User: The target is a nuclear transport factor 2 family protein from Planococcus.

Target sequence: MANVNSEKFFKEMNVAFVIGDLDFIEKHIADDVVWKMEGEETIEGKQQFLDYVGSMDSDHDVKVTIDHVRSDGLHATVTGKMTIDDKKGLVKSYSYQDIYEMDREEAGKIVSLTSTTQEES

Starting antibody Fv, numbered sequentially along each chain: VH: QVQLVQSGAEVKKPGSSVKVSCKASGGTSSSFLFSWVRQAPGQGLEYLGYIIAEHGSTNYNEKFKGRVTITADKSTSTAYMELSSLRSEDTAVYYCARHDLSDYSMGNLKAVWGQGTMVTVSS VL: DVVMTQSPLSLPVTLGQPASISCRSSQSRNATLLKRYLNWFQQRPGQSPRRLIYKASNRDSGVPDRFSGSGSGTDFTLKISRVEAEDVGVYYCMQRLHYPHTFGQGTKLEIK

Predicted complex (target, then binder):
């Protein structure tokens, strides 16, 4: 039996985003997955989700840490910090929150991801 | 200024196990990925797997599933690769590489490499 | 597993002449993304591998500008504009888009 959609799983998913492990991500998202990001167009569908993750490559240096992970099996919240360095002398820090919705409590797939960020001074 | 130092060369008999260590020094981050790669004499590079040191999650090349175990000790900044049920085909130089997950850009997962550890399997 | 096929496998080159190494992925799934996860490594005799190129075309720090990478989809190329004696070694392409990470067979560059 695969594990319940545990806090460890969501930590692994976060690392997959960080290192660009698209096979891991593809395995664990639904075909009709939706990614809602504050201030951006909603990404709909598995391939569009993967394309967006792979296209997040930029000239900026991004450092990401996890502060907190909580999961009840159907919903999970990951919060943390990120720092974006544009390599032109501007470094900005953000706090982020990712809210995951799963299609089932065990061995599920992500059906919705909602991402919000807030700039920290 | 991270340096990786691997344990010394080993000679093993078929059917035994080997455990290679990889100690990192320097650096300021605790968020590391350690990966292992091997190279048989006169051959190319072959990926074994990785560990995320902070929480112990591993990902293994399925070719070695059941024979390879990768572990890490955060307190000593050391990763380990253990390969069991050794065969002569496992004779190779084993390299570790460390990636700092807190200092990267997407698509640019930098690594520091160890010096390699020769493991010879012979009867 | 994704097979990365390099050509040629042996590359004797006269000092000062150009060299070109090709690398092709067996996997077309998500191939539009492969260039972002395509690396080139150099392994000098007796040394650990050293990354030269990441994201198919970006030179790593300290890599001479005579090295360049290009390509998209499943086909990639490493070029050395003028080969120097220090360039002797084996060159590997490597993909990390699909797990496990896989390397090409290697191209042995020699001075003739």
């Amino acid at each position: 039996m695969a594990n319940v959609n545990s806090e460890k799983f969501f930590k692994e998913m976060n690392v997959a985003f960080v290192i660009g492990d698209l096979d891991f991500i593809e395995k664990h998202i639904a075909d009709d997955v939706v990614w809602k990001m504050e201030g951006e167009e909603t990404i709909e569908g598995k391939q569009q989700f993967l394309d967006y993750v792979g296209s997040m490559d930029s000239d900026h240096d991004v450092k990401v840490t996890i502060d907190h992970v909580r999961s009840d099996g159907l919903h999970a919240t990951v919060t943390g910090k990120m720092t974006i360095d544009d390599k032109k002398g501007l470094v900005k820090s953000y706090s982020y929150q990712d809210i995951y919705e799963m299609d089932r409590e065990e061995a599920g797939k992500i059906v919705s991801l909602t991402s919000t960020t807030q700039e920290e001074s | 200024q991270v340096q990786l130092v691997q344990s010394g060369a080993e000679v093993k008999k078929p059917g035994s196990s080997v455990k290679v260590s990889c100690k990192a020094s320097g650096g300021t981050s605790s968020s590391f990925l350690f990966s292992w790669v091997r190279q048989a004499p006169g051959q190319g590079l072959e990926y074994l797997g990785y560990i995320i040191a902070e929480h112990g999650s591993t990902n293994y090349n399925e070719k070695f599933k059941g024979r390879v175990t990768i572990t890490a000790d955060k307190s000593t900044s050391t990763a380990y690769m253990e390969l069991s049920s050794l065969r002569s085909e496992d004779t190779a130089v084993y390299y570790c590489a460390r990636h700092d997950l807190s200092d990267y850009s997407m698509g640019n997962l930098k690594a520091v490499w160890g010096q390699g550890t020769m493991v010879t399997v012979s009867s | 597993d994704v097979v990365m096929t390099q050509s040629p496998l042996s590359l004797p080159v006269t000092l000062g002449q150009p060299a070109s190494i090709s690398c092709r992925s067996s996997q077309s799934r998500n191939a539009t993304l492969l260039k972002r996860y395509l690396n080139w490594f150099q392994q000098r005799p007796g040394q650990s591998p050293r990354r030269l190129i990441y994201k198919a075309s970006n030179r790593d720090s300290g890599v001479p500008d005579r090295f360049s990478g290009s390509g998209s989809g499943t086909d990639f190329t490493l070029k050395i504009s003028r080969v120097e004696a220090e360039d002797v070694g084996v060159y590997y392409c490597m993909q990390r888009l699909h797990y496990p990470h896989t390397f090409g067979q290697g191209t042995k560059l020699e001075i003739k």

Model: Every structure and binding outcome here is predicted rather than measured.

User: Can you tell me whether VH I52F improves or worsens binding to the target?

Model: It worsens predicted binding. VH I52, in CDR-H2, rests against target V15. With phenylalanine, no reliable pose emerges, so there are no new contacts to explain the loss. The ring may fit less well than isoleucine. The starting design stays.

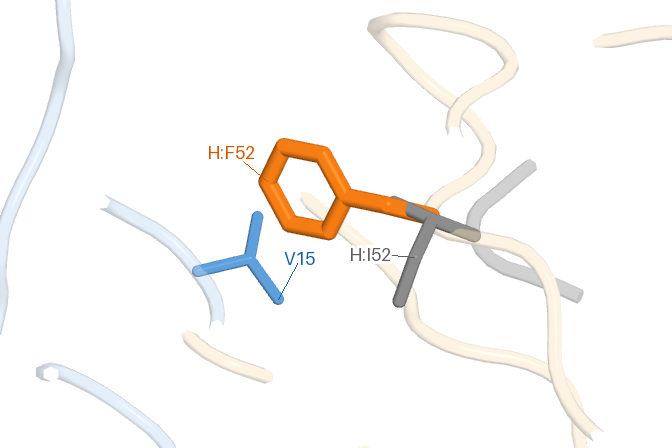
VH I52F beside target V15, with the old side chain gray, the new one orange and target residues blue. Only one of the repeated predictions is pictured each time, with dashes for its possible hydrogen bonds; the discussion ignores those that don't recur across predictions.

User: Is VL Y37Q an upgrade over the best design so far?

Model: No, it's predicted to be a sideways move. The CDR-L1 tyrosine lies against target G20, while glutamine only grazes target I19 and G20. The ring's contact apparently adds little in this design. The substitution is not kept.

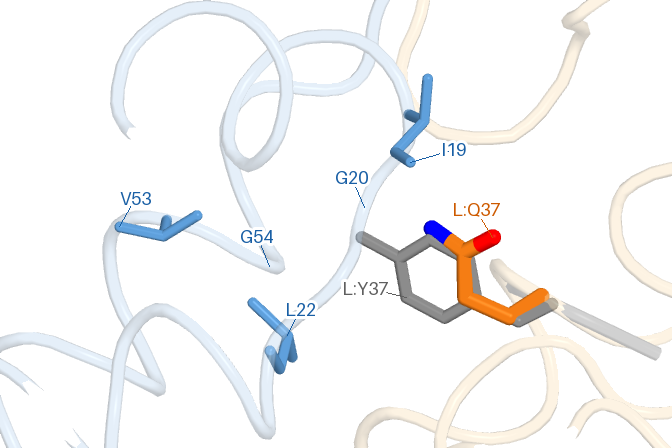
VL Y37Q with target I19, G20, L22, V53 and G54.

User: What does VH S102Y do to affinity?

Model: It leaves predicted affinity about the same. The CDR-H3 serine has no stable contact, whereas tyrosine reaches target K63 and V64. Elsewhere, VL R36 gains a salt bridge to target D57 and VH D103 loses one to target K63. These changes may cancel, and serine stays.

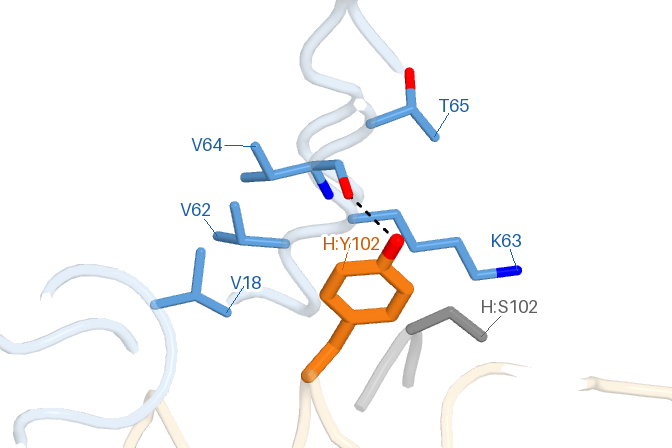
VH S102Y near target K63 and V64, with the old binder laid onto the new pose.

User: Is VL T32H a gain-of-affinity substitution?

Model: Yes, predicted affinity improves. Threonine at this CDR-L1 position makes no lasting contact, but histidine hydrogen-bonds to target D51. Its longer reach probably brings a donor within range of the carboxylate. VL T32H is carried forward.

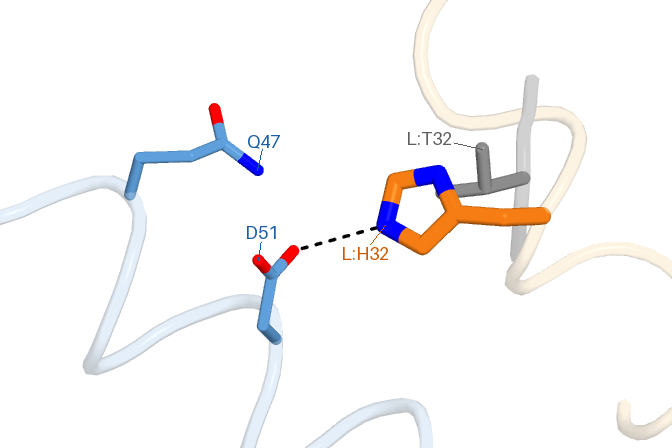
VL T32H with target Q47 and D51.

User: Does VH S57L improve or worsen binding?

Model: Neither; it looks neutral in the prediction. The CDR-H2 serine touches target E12 and hydrogen-bonds to it. Leucine gives up that bond and sits against target E12 and F24, while VH M106 loses a backbone hydrogen bond to target V62. The added packing may only offset those losses, so serine stays.

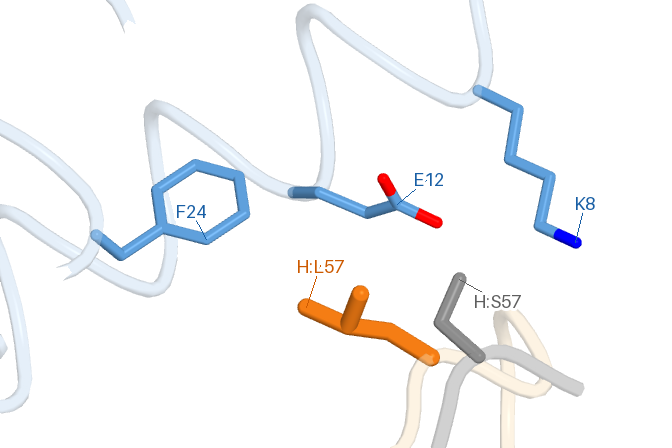
VH S57L with target K8, E12 and F24.

User: Is VH L101M + VH S105K + VL Y99K an upgrade?

Model: No, computed binding is about level. In CDR-H3, VH M101 touches target V15 as leucine did. VH K105 keeps contact with target D61 and adds target H60, but loses serine's hydrogen bond to that aspartate and brings its positive charge near target K87.

In CDR-L3, VL K99 replaces packing against target D21 with a salt bridge and retains the backbone hydrogen bond to target D23. VH M106 loses its backbone bond to target V62. Gains and costs may balance, and the set is dropped.

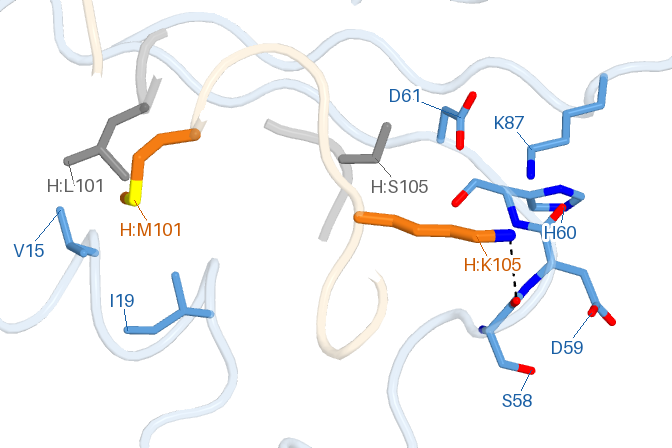
VH S105K + VH L101M with target V15, H60, D61 and K87.

User: What does VL R36N do to affinity for the target?

Model: It raises predicted affinity by a large margin. The CDR-L1 arginine hydrogen-bonds to the backbone of target V53. Asparagine bonds to the backbone of target G54 instead, and both touches and hydrogen-bonds to target S58. VH G107 also gains a backbone hydrogen bond to target D57.

A short amide can donate and accept hydrogen bonds at close range, which plausibly suits this spot where a target helix gives way to a loop. VL R36N joins the best design so far.

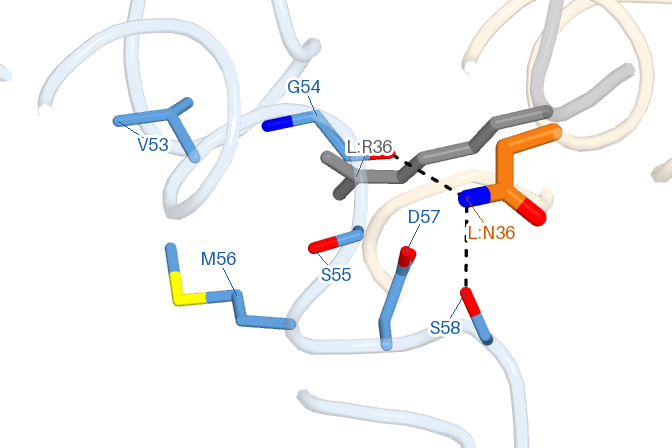
VL R36N beside the target stretch from V53 to S58.

User: Does VH H55F + VH S105Y + VH K110R bring a gain in affinity?

Model: No, modelled affinity is essentially unchanged. In CDR-H2, VH F55 adds target K8 to histidine's contact with target K11. VH Y105 spreads across target D61, V62 and K63, where serine touched only the first. VH position 110 has no persistent contact either way, and VL K55 gains a salt bridge to target D57. The contacts don't explain why these additions bring no benefit. None is kept.

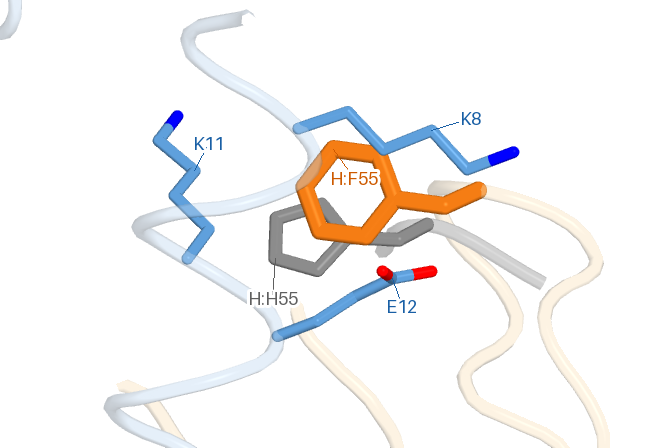
VH H55F with target K8, K11 and E12.

User: Can you tell me whether VH Y104D + VL H32R + VL Y54H improves or worsens binding?

Model: It worsens predicted binding. VH Y104, in CDR-H3, covers target V18 and I19 and hydrogen-bonds to the latter's backbone, whereas aspartate merely brushes target V62 and K63. VL R32 replaces histidine's hydrogen bond and packing at target D51 with a salt bridge. In the framework, VL Y54H removes faint contacts with target D61 and K87.

VH H55 and VL Y99 gain some packing, but the hydrogen bonds from VH G107 to target D57 and from VL N36 to target S58 disappear. Uncovering the hydrophobic pair is a plausible cost, though this round isolates no substitution. The set is dropped.

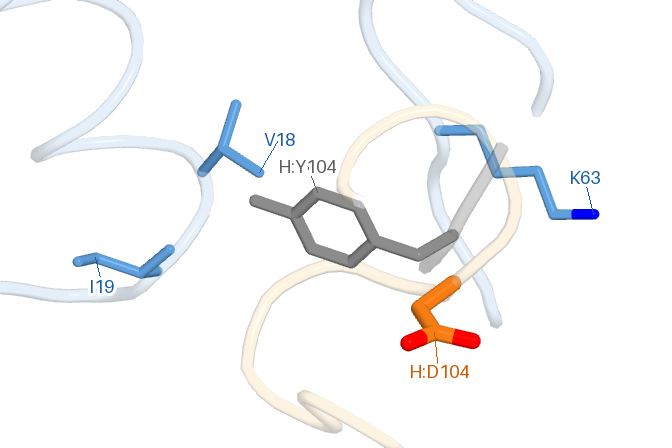
VH Y104D with target V18, I19 and K63.

User: Is VL N30Y + VL N36Q + VL H98I an upgrade over the best design so far?

Model: No, it's a large predicted downgrade. VL Y30 trades a hydrogen bond to target Q47 for packing against target L50. VL Q36, one methylene longer than asparagine, still touches target S58 but no longer bonds to it or to target G54. VL I98, in CDR-L3, puts a nonpolar group against target D23, where histidine made a hydrogen bond.

VL Y37 also loses its bond to the target G20 backbone and its contact with target L22, although VH L33, Y50 and S105 gain contacts. The lost hydrogen bonds probably matter, but the blame cannot be divided. Nothing is carried forward.

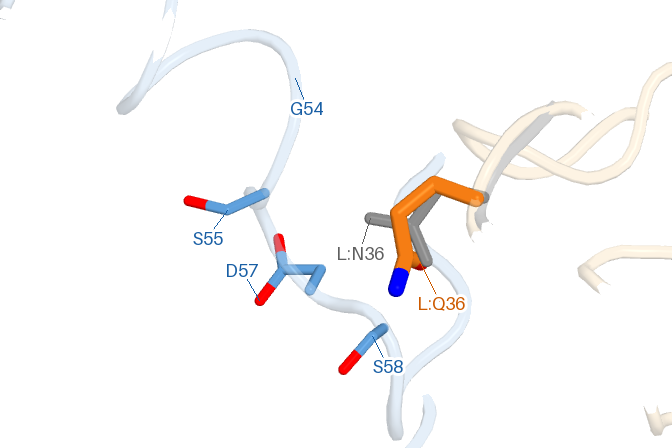
VL N36Q with target G54, S55, D57 and S58.

User: What does VH H99V + VH S105L + VL Y99H do to affinity?

Model: It raises computed affinity. VH position 99, in CDR-H3, has no stable target contact before or after. VH L105 exchanges serine's contact with target D61 for packing against target V18 and a backbone-to-backbone hydrogen bond with target V62. VL H99 keeps tyrosine's contacts, adding a hydrogen bond to target D21 and packing against target D23.

Elsewhere, VH L33 meets target I19, VH Y50 bonds to target D21 and VH H55 touches target E12. VH D103 loses its salt bridge to target K63, VH Y104 leaves target V18, and VH M106 loses its backbone bond to target V62. Leucine may suit the hydrophobic patch and histidine the acidic pair, but the credit belongs to the set. All three are kept.

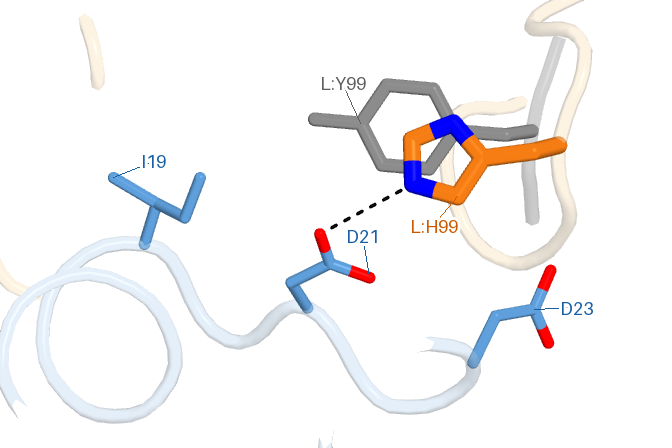
VL Y99H with target I19, D21 and D23.

User: Is VH I52F + VH S57R + VL L97Y a gain-of-affinity combination?

Model: No, it sharply reduces predicted affinity. VH F52 still contacts target V15, and VL Y97 still contacts target L22. VH R57 stays against target E12, turning a hydrogen bond into a salt bridge. VH Y104 regains target V18 but leaves target D61, VH L33 loses target I19, and VH Y50 loses its bond to target D21.

Three bulkier side chains may shift the fit. VH I52F also hurt when tried alone, making it a suspect, though not necessarily the only one. The set is dropped.

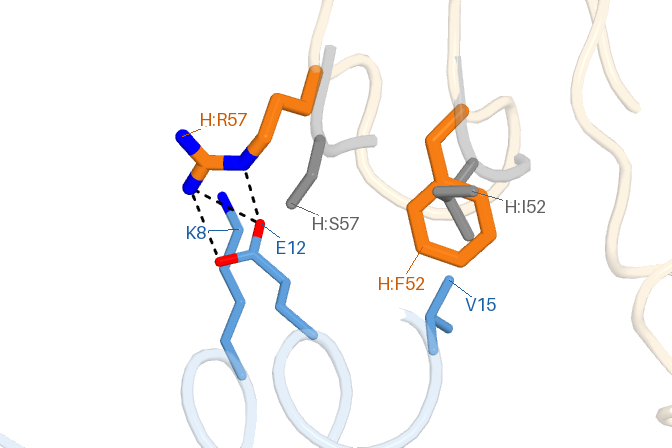
VH S57R + VH I52F with target K8, E12 and V15.

User: Does VH L109D improve or worsen binding?

Model: It worsens modelled binding. The CDR-H3 leucine sits against target I19, while aspartate finds no lasting partner. VH Y104 shifts from target D61, V62 and K63 onto target I19, and VH L105 gains packing with target V62. A carboxylate is probably a poor replacement at this hydrophobic contact, so leucine stays.

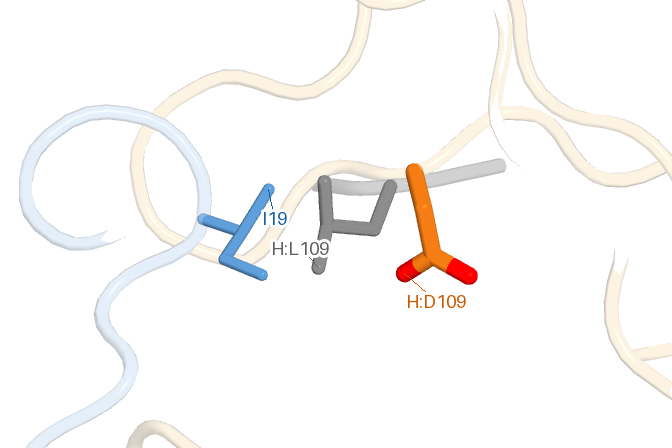
VH L109D with target I19.

User: Is VH Y50R an upgrade for binding?

Model: No, the prediction makes it a sideways move. The CDR-H2 tyrosine hydrogen-bonds to target D21, and arginine forms a salt bridge there instead. The cost of stripping water from the charges may offset their attraction. Tyrosine stays.

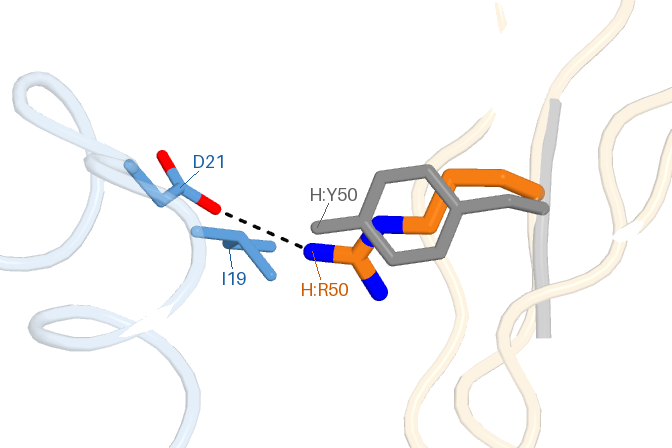
VH Y50R with target I19 and D21.

User: What does VH H55F + VH M106I + VL H98R do to affinity?

Model: It leaves expected affinity about where it was. VH F55 extends histidine's contact with target E12 to target K8, K11 and V15, and its backbone bonds to target K8. VH I106 trades target M56 for V18 and keeps target V62, adding a backbone hydrogen bond there. VL R98 turns the hydrogen bond to target D23 into a salt bridge. VH L33 loses target I19, but the contacts don't clearly explain the tie. The set is not kept.

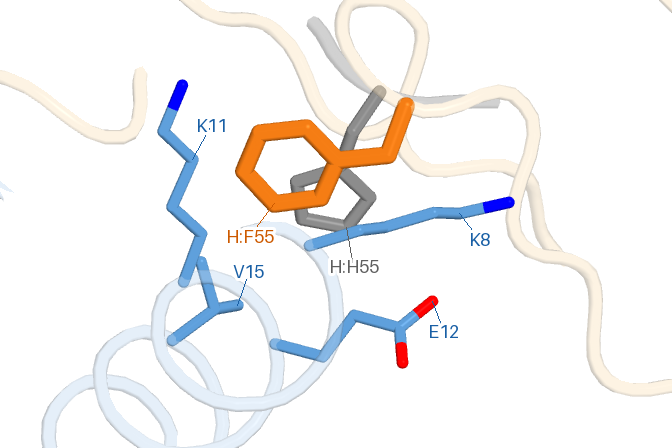
VH H55F with target K8, K11, E12 and V15.

User: Which design is best overall?

Model: The one carrying VH H99V + VH S105L + VL T32H + VL R36N + VL Y99H. It is predicted to bind far better than the start, with a confidently modelled interface.

Its sequence: VH: QVQLVQSGAEVKKPGSSVKVSCKASGGTSSSFLFSWVRQAPGQGLEYLGYIIAEHGSTNYNEKFKGRVTITADKSTSTAYMELSSLRSEDTAVYYCARVDLSDYLMGNLKAVWGQGTMVTVSS VL: DVVMTQSPLSLPVTLGQPASISCRSSQSRNAHLLKNYLNWFQQRPGQSPRRLIYKASNRDSGVPDRFSGSGSGTDFTLKISRVEAEDVGVYYCMQRLHHPHTFGQGTKLEIK

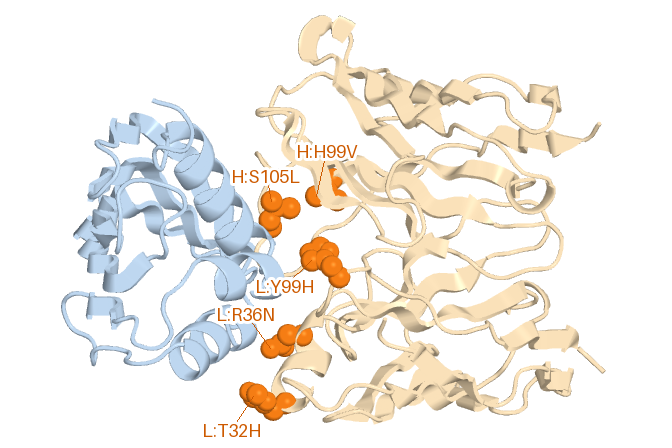
The whole final complex, with the target pale blue, the binder pale orange and side chains that differ from the start as orange spheres.

User: What does this target want from a binder?

Model: The predictions favor compact hydrogen-bonding side chains along target D51 to S58. The clearest evidence is for asparagine at VL 36 and histidine at VL 32, each of which helps as a single substitution.

They also favor aliphatic side chains against target V15, V18 and I19: isoleucine at VH 52, leucine at VH 109 and, with support only from a combined round, leucine at VH 105. In the best model, VH Y104 lies across target D61 to K63, while VH Y50, VL H98 and VL H99 supply hydrogen bonds to the acidic target D21 and D23.

They argue against phenylalanine at VH 52 and aspartate at VH 109. Less certainly, they discourage aspartate at VH 104 and giving up the hydrogen bonds at VL 30, 36 and 98. Extra aromatic contact, or a salt bridge in place of an existing hydrogen bond, brings no dependable gain in predicted binding.